Engineer: What are the two sequences?

Analyst: The target is the delta subunit of a bacterial ATP synthase, or possibly one domain of it.
Target sequence: MKKITAKQYATSLYQAIKEAEGDEQKQKIRNFLEVVKKRKDLKLLKKIFISFTEVYQKEEGILKAEVTFSRDLNSKIKEEVKNWLKDYTGRTATVEEKIDESILGGVIVKFEDTILDASLKNSLKRLQSSLLK
The binder is a nanobody, numbered sequentially along its chain.
Starting design: EVQLVESGGGLVQTGGSLRLSCTASGSISSFFNIGWYRQVPGTQYELVAGIIGEGYTFYEDSVKGRFTISRDNAKNTLYLQMNSLKPEDTGMYYCAGFSLSRGSRSWGQGTQVTVSS

Computed backbone of the complex, before any changes:
């Protein structure tokens, strides 16, 4: 039997489901797991699980954003930044929080090679209406 | 967003048992995969056990035969039965699930497990 690596399984799973939704997606996942079982590779499931998450996020272009506040974030502000990033970039964002009291107020959003530095009162409006990068 | 809340942690003697629960605010079966992670402060998170698809399970080698993961879709609850506990099992235990629709992992707040010698 030809040996298949966890990464090869993960990549194959991603290719099978990337355009599928709902019940079709569930069926393709079911079929994939049956193939892994028939090939007697269920021992690789942990590695496949880890590899697939990485492949999925990379291929779907999930944006990793670092958000710095002068004080503790609340969940409302965090969600507003995620929504703005999705509207602005068209991509789902994962937010990493930082607290830096030295910025005196407002928010700094870093993603890829972009830095948006804004005061608290107008920060969300300026982020929503962001000028060309 | 589906919220996850862990419970069932505590202090137990070596050789003892604990059952962790993770209750979801929505359908727990909507996750592509869901599992338990643990962390000793100052260390990396370790994936302890997981469920993928319709019920395929996997475990970290150090817990195989001692821990059992299970899921009750009707109660939207994930469980981790931990038997024959060792001091090395001490840590903060987190429930986490990966949602394909959101492209991200949802995490609970954690529950502390402490195993004394």
């Amino acid at each position: 039997m030809k040996k298949i690596t966890a990464k090869q399984y993960a990549t194959s799973l991603y290719q099978a489901i990337k355009e599928a939704e709902g019940d079709e997606q569930k069926q393709k996942i079911r079929n994939f797991l049956e193939v892994v079982k028939k090939r007697k590779d269920l021992k690789l499931l942990k590695k496949i699980f880890i590899s697939f998450t990485e492949v999925y996020q990379k291929e779907e272009g999930i944006l990793k954003a670092e958000v710095t506040f002068s004080r503790d974030l609340n969940s409302k502000i965090k969600e507003e930044v995620k929504n703005w990033l999705k509207d602005y970039t068209g991509r789902t964002a994962t937010v990493e929080e930082k607290i830096d009291e030295s910025i005196l107020g407002g928010v700094i959003v870093k993603f890829e090679d972009t830095i948006l530095d804004a005061s608290l009162k107008n920060s969300l409006k300026r982020l929503q209406s962001s000028l060309l990068k | 967003e589906v919220q996850l809340v862990e419970s069932g942690g505590g202090l137990v003697q070596t050789g003892g048992s604990l059952r962790l629960s993770c209750t979801a605010s929505g359908s727990i079966s909507s996750f592509f995969n869901i599992g338990w992670y643990r962390q000793v402060p100052g260390t990396q998170y370790e994936l302890v056990a997981g469920i993928i698809g319709e019920g395929y399970t996997f475990y970290e080698d150090s817990v195989k035969g001692r821990f059992t993961i299970s899921r009750d879709n009707a109660k939207n609850t994930l469980y981790l039965q931990m038997n024959s506990l060792k001091p090395e099992d001490t840590g903060m235990y987190y429930c986490a699930g990966f949602s394909l629709s959101r492209g991200s992992r949802s995490w609970g707040q954690g529950t502390q497990v402490t195993v004394s010698s």

Engineer: What does the site look like, and how does the nanobody sit on it?

Analyst: The site is mostly helical. Leu13, Ile17, Leu33, Leu45, Phe49, Phe52 and Tyr56 of the target offer a greasy, partly aromatic surface, edged by charged residues such as Arg30, Glu34, Lys37 and Lys46. On the binder, Phe32 and Asn33 come from CDR1, Glu54, Tyr56 and Phe58 from CDR2 or its edge, and Phe98 and Leu100 from CDR3. Everything here, structures and rankings alike, comes from computed interface scores; no experiment has tested it.

Engineer: Start with CDR3. What about F98Y?

Analyst: Binder Phe98 lies against target Tyr56. The variant ranks lower, so the starting design stays in place. The model finds no reliable placement for Tyr98, so there are no new contacts to read. One likely factor is the added hydroxyl, which brings polarity to an aromatic contact.

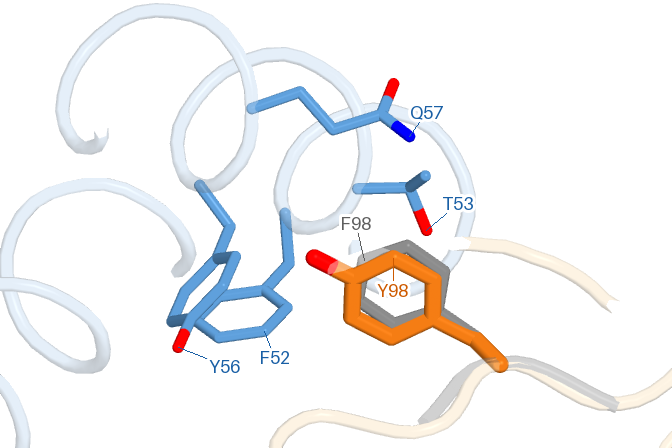
F98Y laid onto the earlier design's pose, with the old side chain gray, the new one orange, and target residues including Thr53 and Tyr56 blue. Throughout, dashed lines are the polar contacts of just the one model drawn; a bond that most other predictions lack is treated as absent in the text.

Engineer: Next, G103R and R105Y together, further along the same loop?

Analyst: Gly103 grazes target Tyr56, Gln57 and Ile62, while Arg105 just reaches Thr53. This pair is predicted to impair binding and is not kept. Neither new residue is placed dependably. Arginine is far bulkier than glycine, and tyrosine gives up the charge at 105; either could matter, and the pair can't separate them.

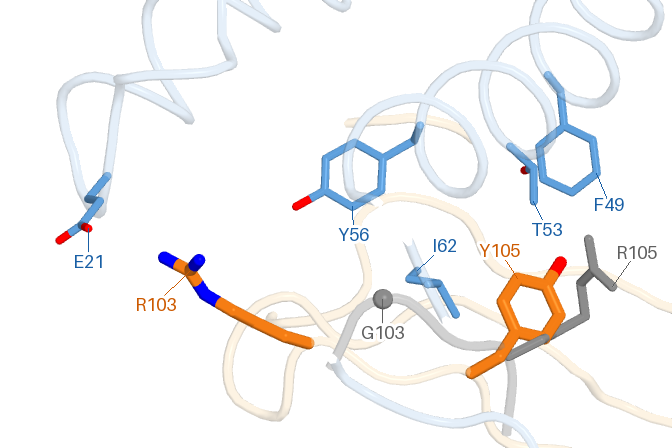
G103R and R105Y laid onto the earlier design's pose, near target residues including Thr53, Tyr56 and Ile62.

Engineer: And S104G with R105L?

Analyst: Ser104 has no lasting contact with the target, and Arg105 has only its light touch on Thr53. By the score the variant is inferior, and the starting design remains the best. Again the modelled placement is too uncertain to give contacts. Losing the positive charge at 105 is a possible cause, but the glycine came with it.

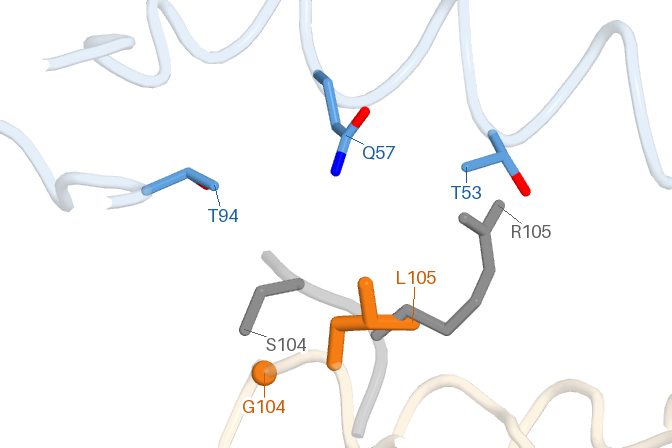
S104G and R105L laid onto the earlier design's pose, near target Thr53, Gln57 and Thr94.

Engineer: Turning to CDR2's edge, what does F58L do?

Analyst: Phe58 covers target Leu45, Lys46 and Phe49. The change brings a large predicted loss and is dropped. The model can't settle on a pose for Leu58. Leucine is greasy too, so the likelier shortfall is the size and flat aromatic face of phenylalanine.

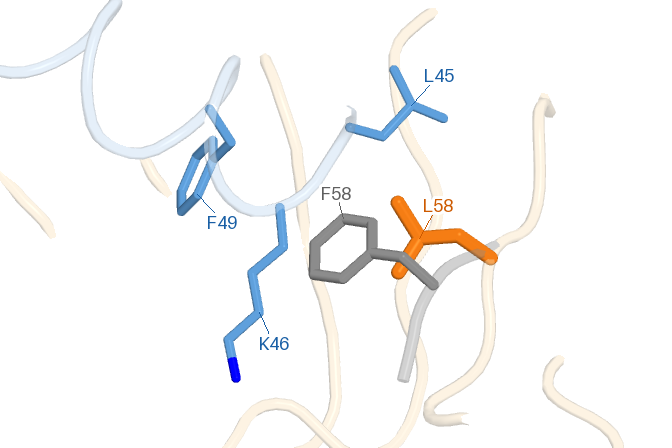
F58L beside target Leu45, Lys46 and Phe49.

Engineer: What about S104T on its own?

Analyst: Ser104 still has no steady partner on the target. The variant ranks level with the best design so far, which is left unchanged. The pose shifts, and Thr104 lightly meets target Gln57, Thr92, Ala93 and Thr94. Such glancing contacts probably add little.

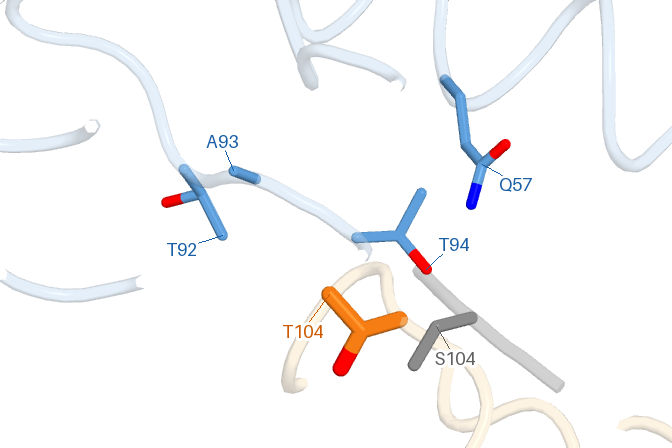
S104T near target Gln57, Thr92, Ala93 and Thr94.

Engineer: And E54D combined with S104A?

Analyst: Glu54 lies along target Arg30 and forms a salt bridge with it; Ser104 is as before. The score barely separates this variant from its parent, and it isn't adopted. Asp54 keeps the salt bridge but not the packing, Ala104 only brushes Gln57, and binder Ile52 now reaches Phe49 as the pose moves. Keeping the negative charge opposite Arg30 may explain why little is lost.

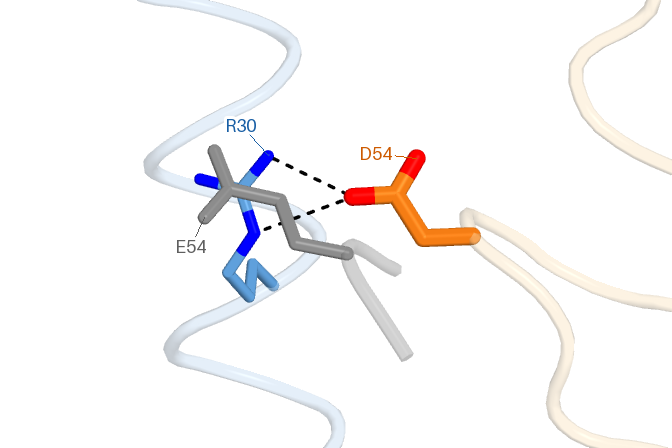
E54D beside target Arg30.

Engineer: In CDR1, how does F32M fare?

Analyst: Phe32 sits against target Leu13, Ile29 and Phe52. This change is predicted to improve binding, so Met32 is carried forward. Met32 keeps Leu13 and Phe52 but gives up Ile29. The pose shifts: Ile52 of the binder meets Phe49, Phe98 meets target Phe52, and the backbone of Leu47 hydrogen-bonds to Lys46, while Glu54 loses its packing on Arg30. Perhaps methionine, greasy but more flexible, lets neighbouring residues settle better.

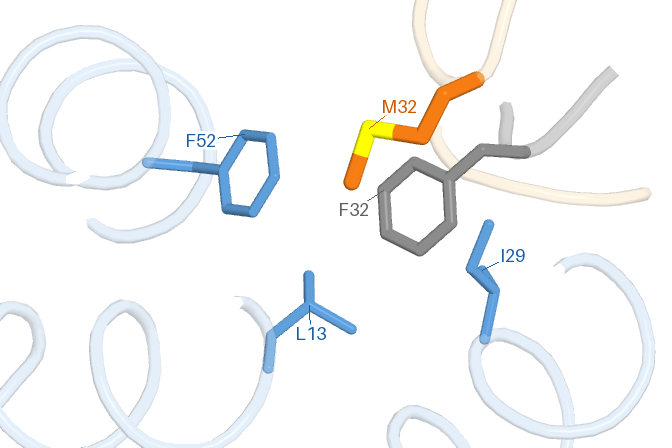
F32M beside target Leu13, Ile29 and Phe52.

Engineer: With Met32 in place, what about its neighbour, N33A?

Analyst: Asn33 lies against target Phe49. The variant ranks higher, and Ala33 joins Met32 in the best design so far. Alanine still touches Phe49, and Phe98 now does too. Other contacts go: Met32 leaves Leu13, and Ile52 leaves Leu45 and Phe49. A plausible reason for the gain is that a small nonpolar side chain suits Phe49 better than a polar amide does.

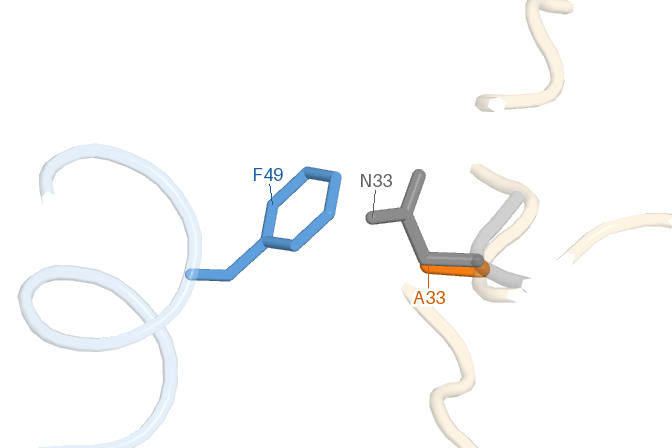
N33A with the old binder laid onto the new pose, beside target Phe49.

Engineer: Back to 58, with F58Y and S104G together?

Analyst: Phe58 holds its place over Leu45, Lys46 and Phe49, and in this pose Ser104 rests on target Thr94. The pair is predicted to weaken binding and is set aside. Tyr58 keeps all three of its partners. Gly104 swaps its Thr94 contact for a backbone hydrogen bond to target Tyr56, while Leu100 loses its own backbone bond to that residue. The contacts don't clearly explain the drop, and the two changes can't be told apart.

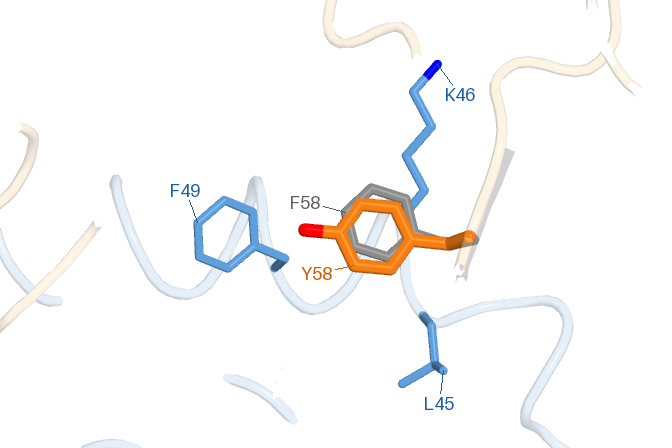
F58Y beside target Leu45, Lys46 and Phe49.

Engineer: What does Y56W do in the middle of CDR2?

Analyst: Binder Tyr56 lies across target Leu33, Lys37, Leu42 and Leu45. The outcome is a tie, and the tyrosine stays for now. Trp56 keeps Leu33, Lys37 and Leu42, and trades Leu45 for Glu34. Both are broad aromatics with polar edges, which probably explains why they score alike.

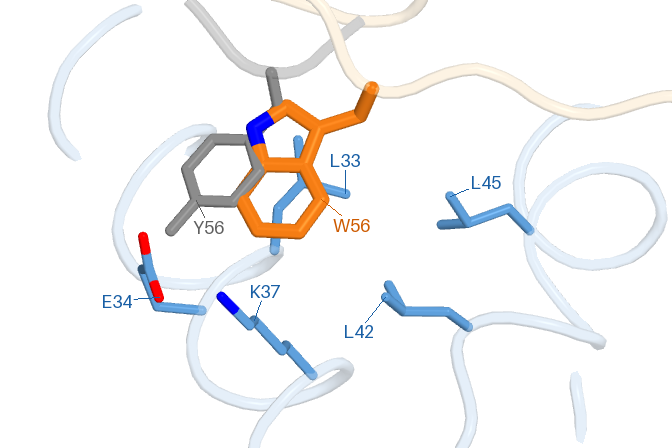
Y56W near target residues including Leu33, Glu34, Lys37 and Leu42.

Engineer: And Y56E at the same position?

Analyst: The old residue is the same tyrosine, with the same four partners. This variant ranks lower, and the best design so far is unchanged. Glu56 keeps only Leu33; elsewhere Met32 gains Phe49 and Glu60 loses its packing on Lys46. The likely cost is the lost aromatic surface, which a small, charged side chain can't replace on leucines.

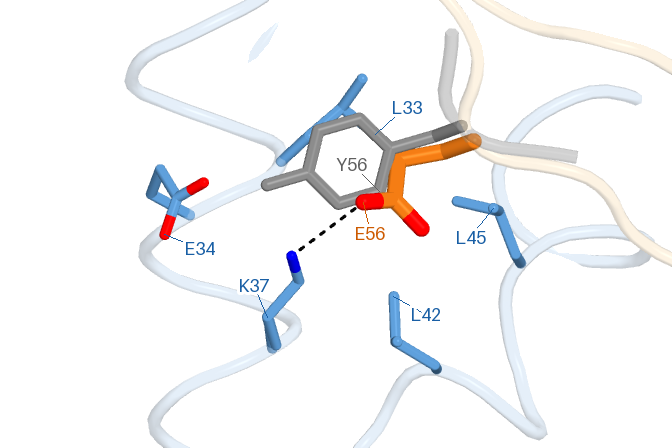
Y56E near target residues including Leu33, Lys37, Leu42 and Leu45.

Engineer: Does F98Y behave differently now that Met32 and Ala33 are present?

Analyst: Phe98 now has more to lose, since it touches target Phe49, Thr53 and Tyr56. The predicted loss is large, and phenylalanine stays. Tyr98 keeps Thr53 and Tyr56 but not Phe49, and the shifted pose costs two backbone hydrogen bonds, from Leu47 to Lys46 and from Gly103 to Gln57. As before, the extra hydroxyl probably fits this greasy spot poorly.

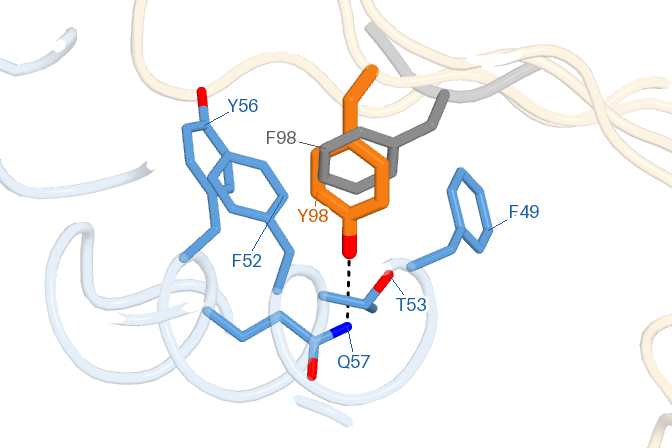
F98Y near target residues including Phe49, Thr53 and Tyr56.

Engineer: What if Y56W comes together with G53L?

Analyst: Gly53 only skims target Ile29 and Leu33, and Tyr56 has its usual four partners. The pair is superior by the score, so Leu53 and Trp56 are both carried forward. Leu53 rests on Lys26 and Ile29, and Trp56 on Leu33, Glu34, Lys37 and Leu42. Ile52 regains Leu45 and Phe49, and the backbone of Ser29 hydrogen-bonds to Lys26. Since Y56W alone changed nothing, the leucine's added greasy surface is the likelier source, though it may need the tryptophan beside it.

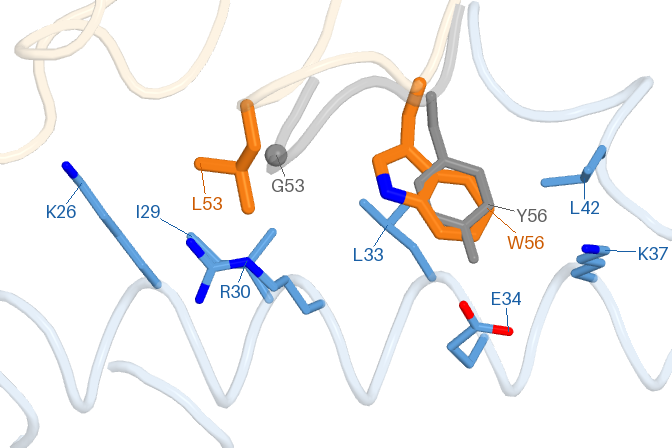
G53L and Y56W near target residues including Lys26, Ile29, Leu33 and Lys37.

Engineer: And R102Q, in CDR3?

Analyst: Arg102 makes only marginal contact with target Ile62. The change leaves the ranking essentially where it was, and arginine is retained. Gln102 is just as peripheral, grazing Ile62 and Thr92. With so little contact either way, the side chain probably matters little here.

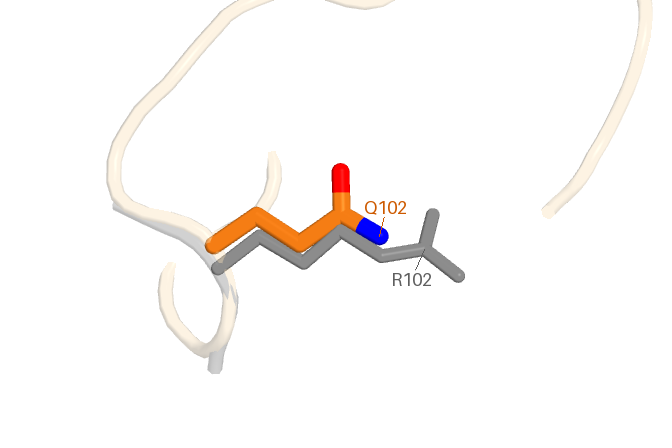
R102Q, with no target residue close enough to be drawn.

Engineer: What about W56Y together with G103V?

Analyst: Trp56 covers Leu33, Glu34, Lys37 and Leu42, and the backbone of Gly103 hydrogen-bonds to Gln57. The variant is predicted to impair binding, and the best design so far holds. Tyr56 keeps Leu33 and hydrogen-bonds to Glu34, while Val103 leans on target Glu60 and Gly61 in a shifted pose. Less aromatic contact at 56 and the lost bond at 103 may both contribute; the pair doesn't say how much.

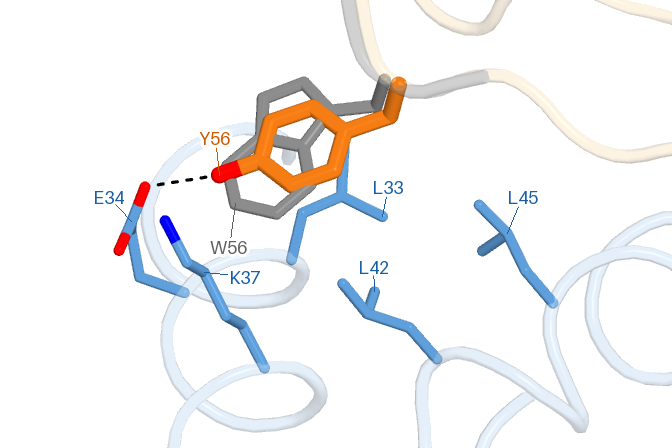
W56Y near target residues including Leu33, Glu34, Lys37 and Leu42.

Engineer: And I52S, again with W56Y?

Analyst: Ile52 sits against target Leu33, Leu45 and Phe49, next to Trp56 and its four partners. This pair ranks far lower and is rejected. Neither new side chain has a trustworthy position. Serine is small and polar, so losing isoleucine's greasy surface is a likely cause, though the tyrosine could share it.

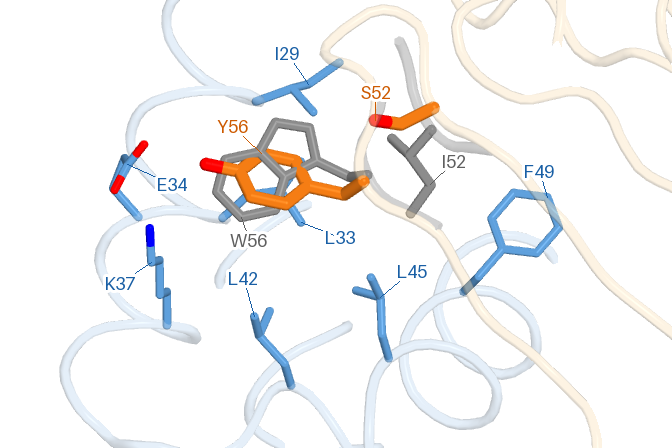
I52S and W56Y laid onto the earlier design's pose, near target residues including Leu33, Leu45 and Phe49.

Engineer: How about F58D with G103Y?

Analyst: Phe58 still covers Leu45, Lys46 and Phe49, and Gly103 still has its backbone bond to Gln57. The pair is predicted to weaken binding severely, so neither change is kept. No dependable pose emerges. Aspartate could in principle attract Lys46, but it offers little to Leu45 and Phe49; the bulky tyrosine at 103 may also hurt.

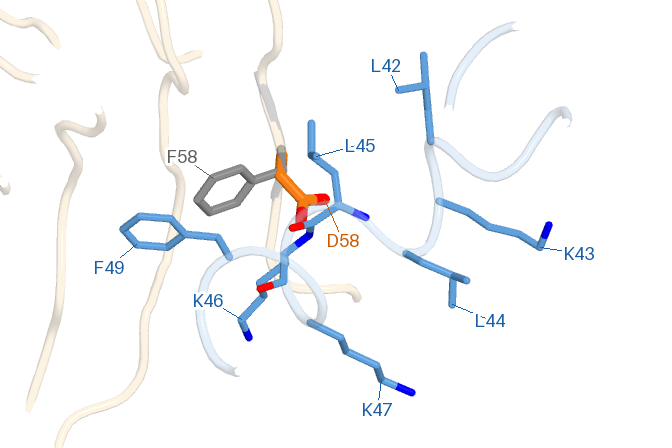
F58D laid onto the earlier design's pose, near target residues including Leu45, Lys46 and Phe49.

Engineer: And the opposite charge there, F58R?

Analyst: The phenylalanine has the same three partners. Here too the predicted loss is large, and Phe58 stays. The model leaves Arg58 without a clear position. Its positive charge would probably be unwelcome near Lys46, and the aromatic surface is gone.

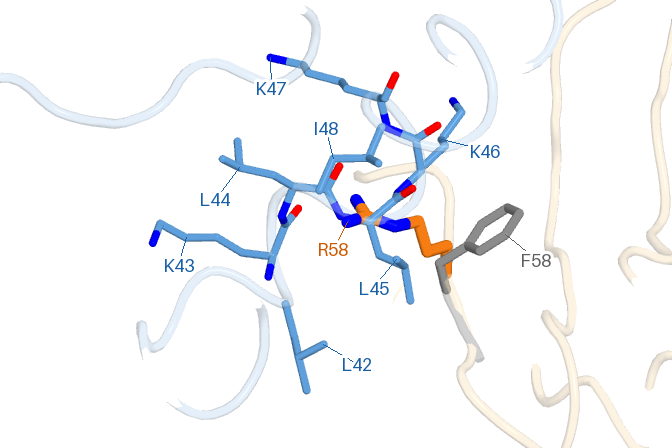
F58R laid onto the earlier design's pose, near target residues including Leu45, Lys46 and Lys47.

Engineer: So which design finishes on top?

Analyst: The one carrying F32M, N33A, G53L and Y56W, which ranks far higher than the start.
Final design: EVQLVESGGGLVQTGGSLRLSCTASGSISSFMAIGWYRQVPGTQYELVAGIILEGWTFYEDSVKGRFTISRDNAKNTLYLQMNSLKPEDTGMYYCAGFSLSRGSRSWGQGTQVTVSS

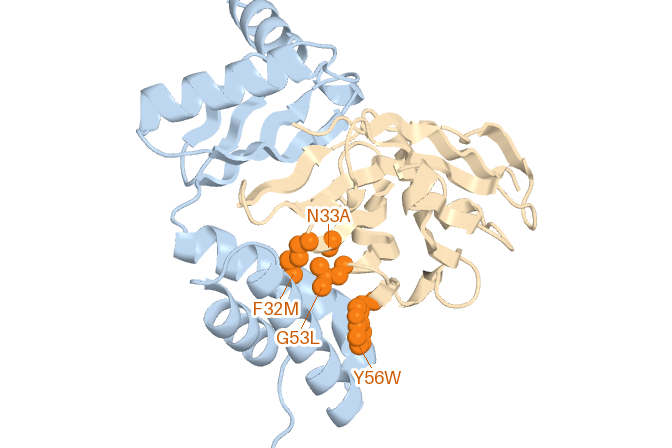
The whole final complex, with the target pale blue, the binder pale orange, and the side chains that differ from the start as orange spheres.

Engineer: What does this target want from a binder?

Analyst: The predictions favor a greasy, well-fitted core with charges at its edge. At 58 they favor phenylalanine: leucine and arginine each fall far behind alone, and tyrosine and aspartate lose in pairs. Position 98 also wants phenylalanine, since tyrosine loses in both backgrounds. At 56 a broad aromatic suits the leucines and Lys37; tyrosine and tryptophan tie when swapped alone, while glutamate loses.

Engineer: And around that core?

Analyst: Methionine at 32 and alanine at 33 are each favored on their own evidence. Leucine at 53 is favored alongside Trp56. Ile52 looks worth keeping, although serine was only modelled together with W56Y. An acid at 54 faces Arg30, and aspartate seems tolerable there, judged only beside S104A. Leu100 touches Ile17, Gln25, Phe52 and Tyr56 of the target, but no change tests it.

Engineer: What should a designer avoid?

Analyst: Charge at 58, and polar additions at 98. Replacing Gly103 is doubtful, as arginine, valine and tyrosine all appear in losing pairs. So is replacing Arg105, which in the final model hydrogen-bonds to Thr53 and forms a salt bridge with Glu96; tyrosine and leucine there also lost, but in company. Positions 102 and 104 look more forgiving: glutamine at 102 and threonine at 104 change little, though glycine at 104 appears only in losing pairs.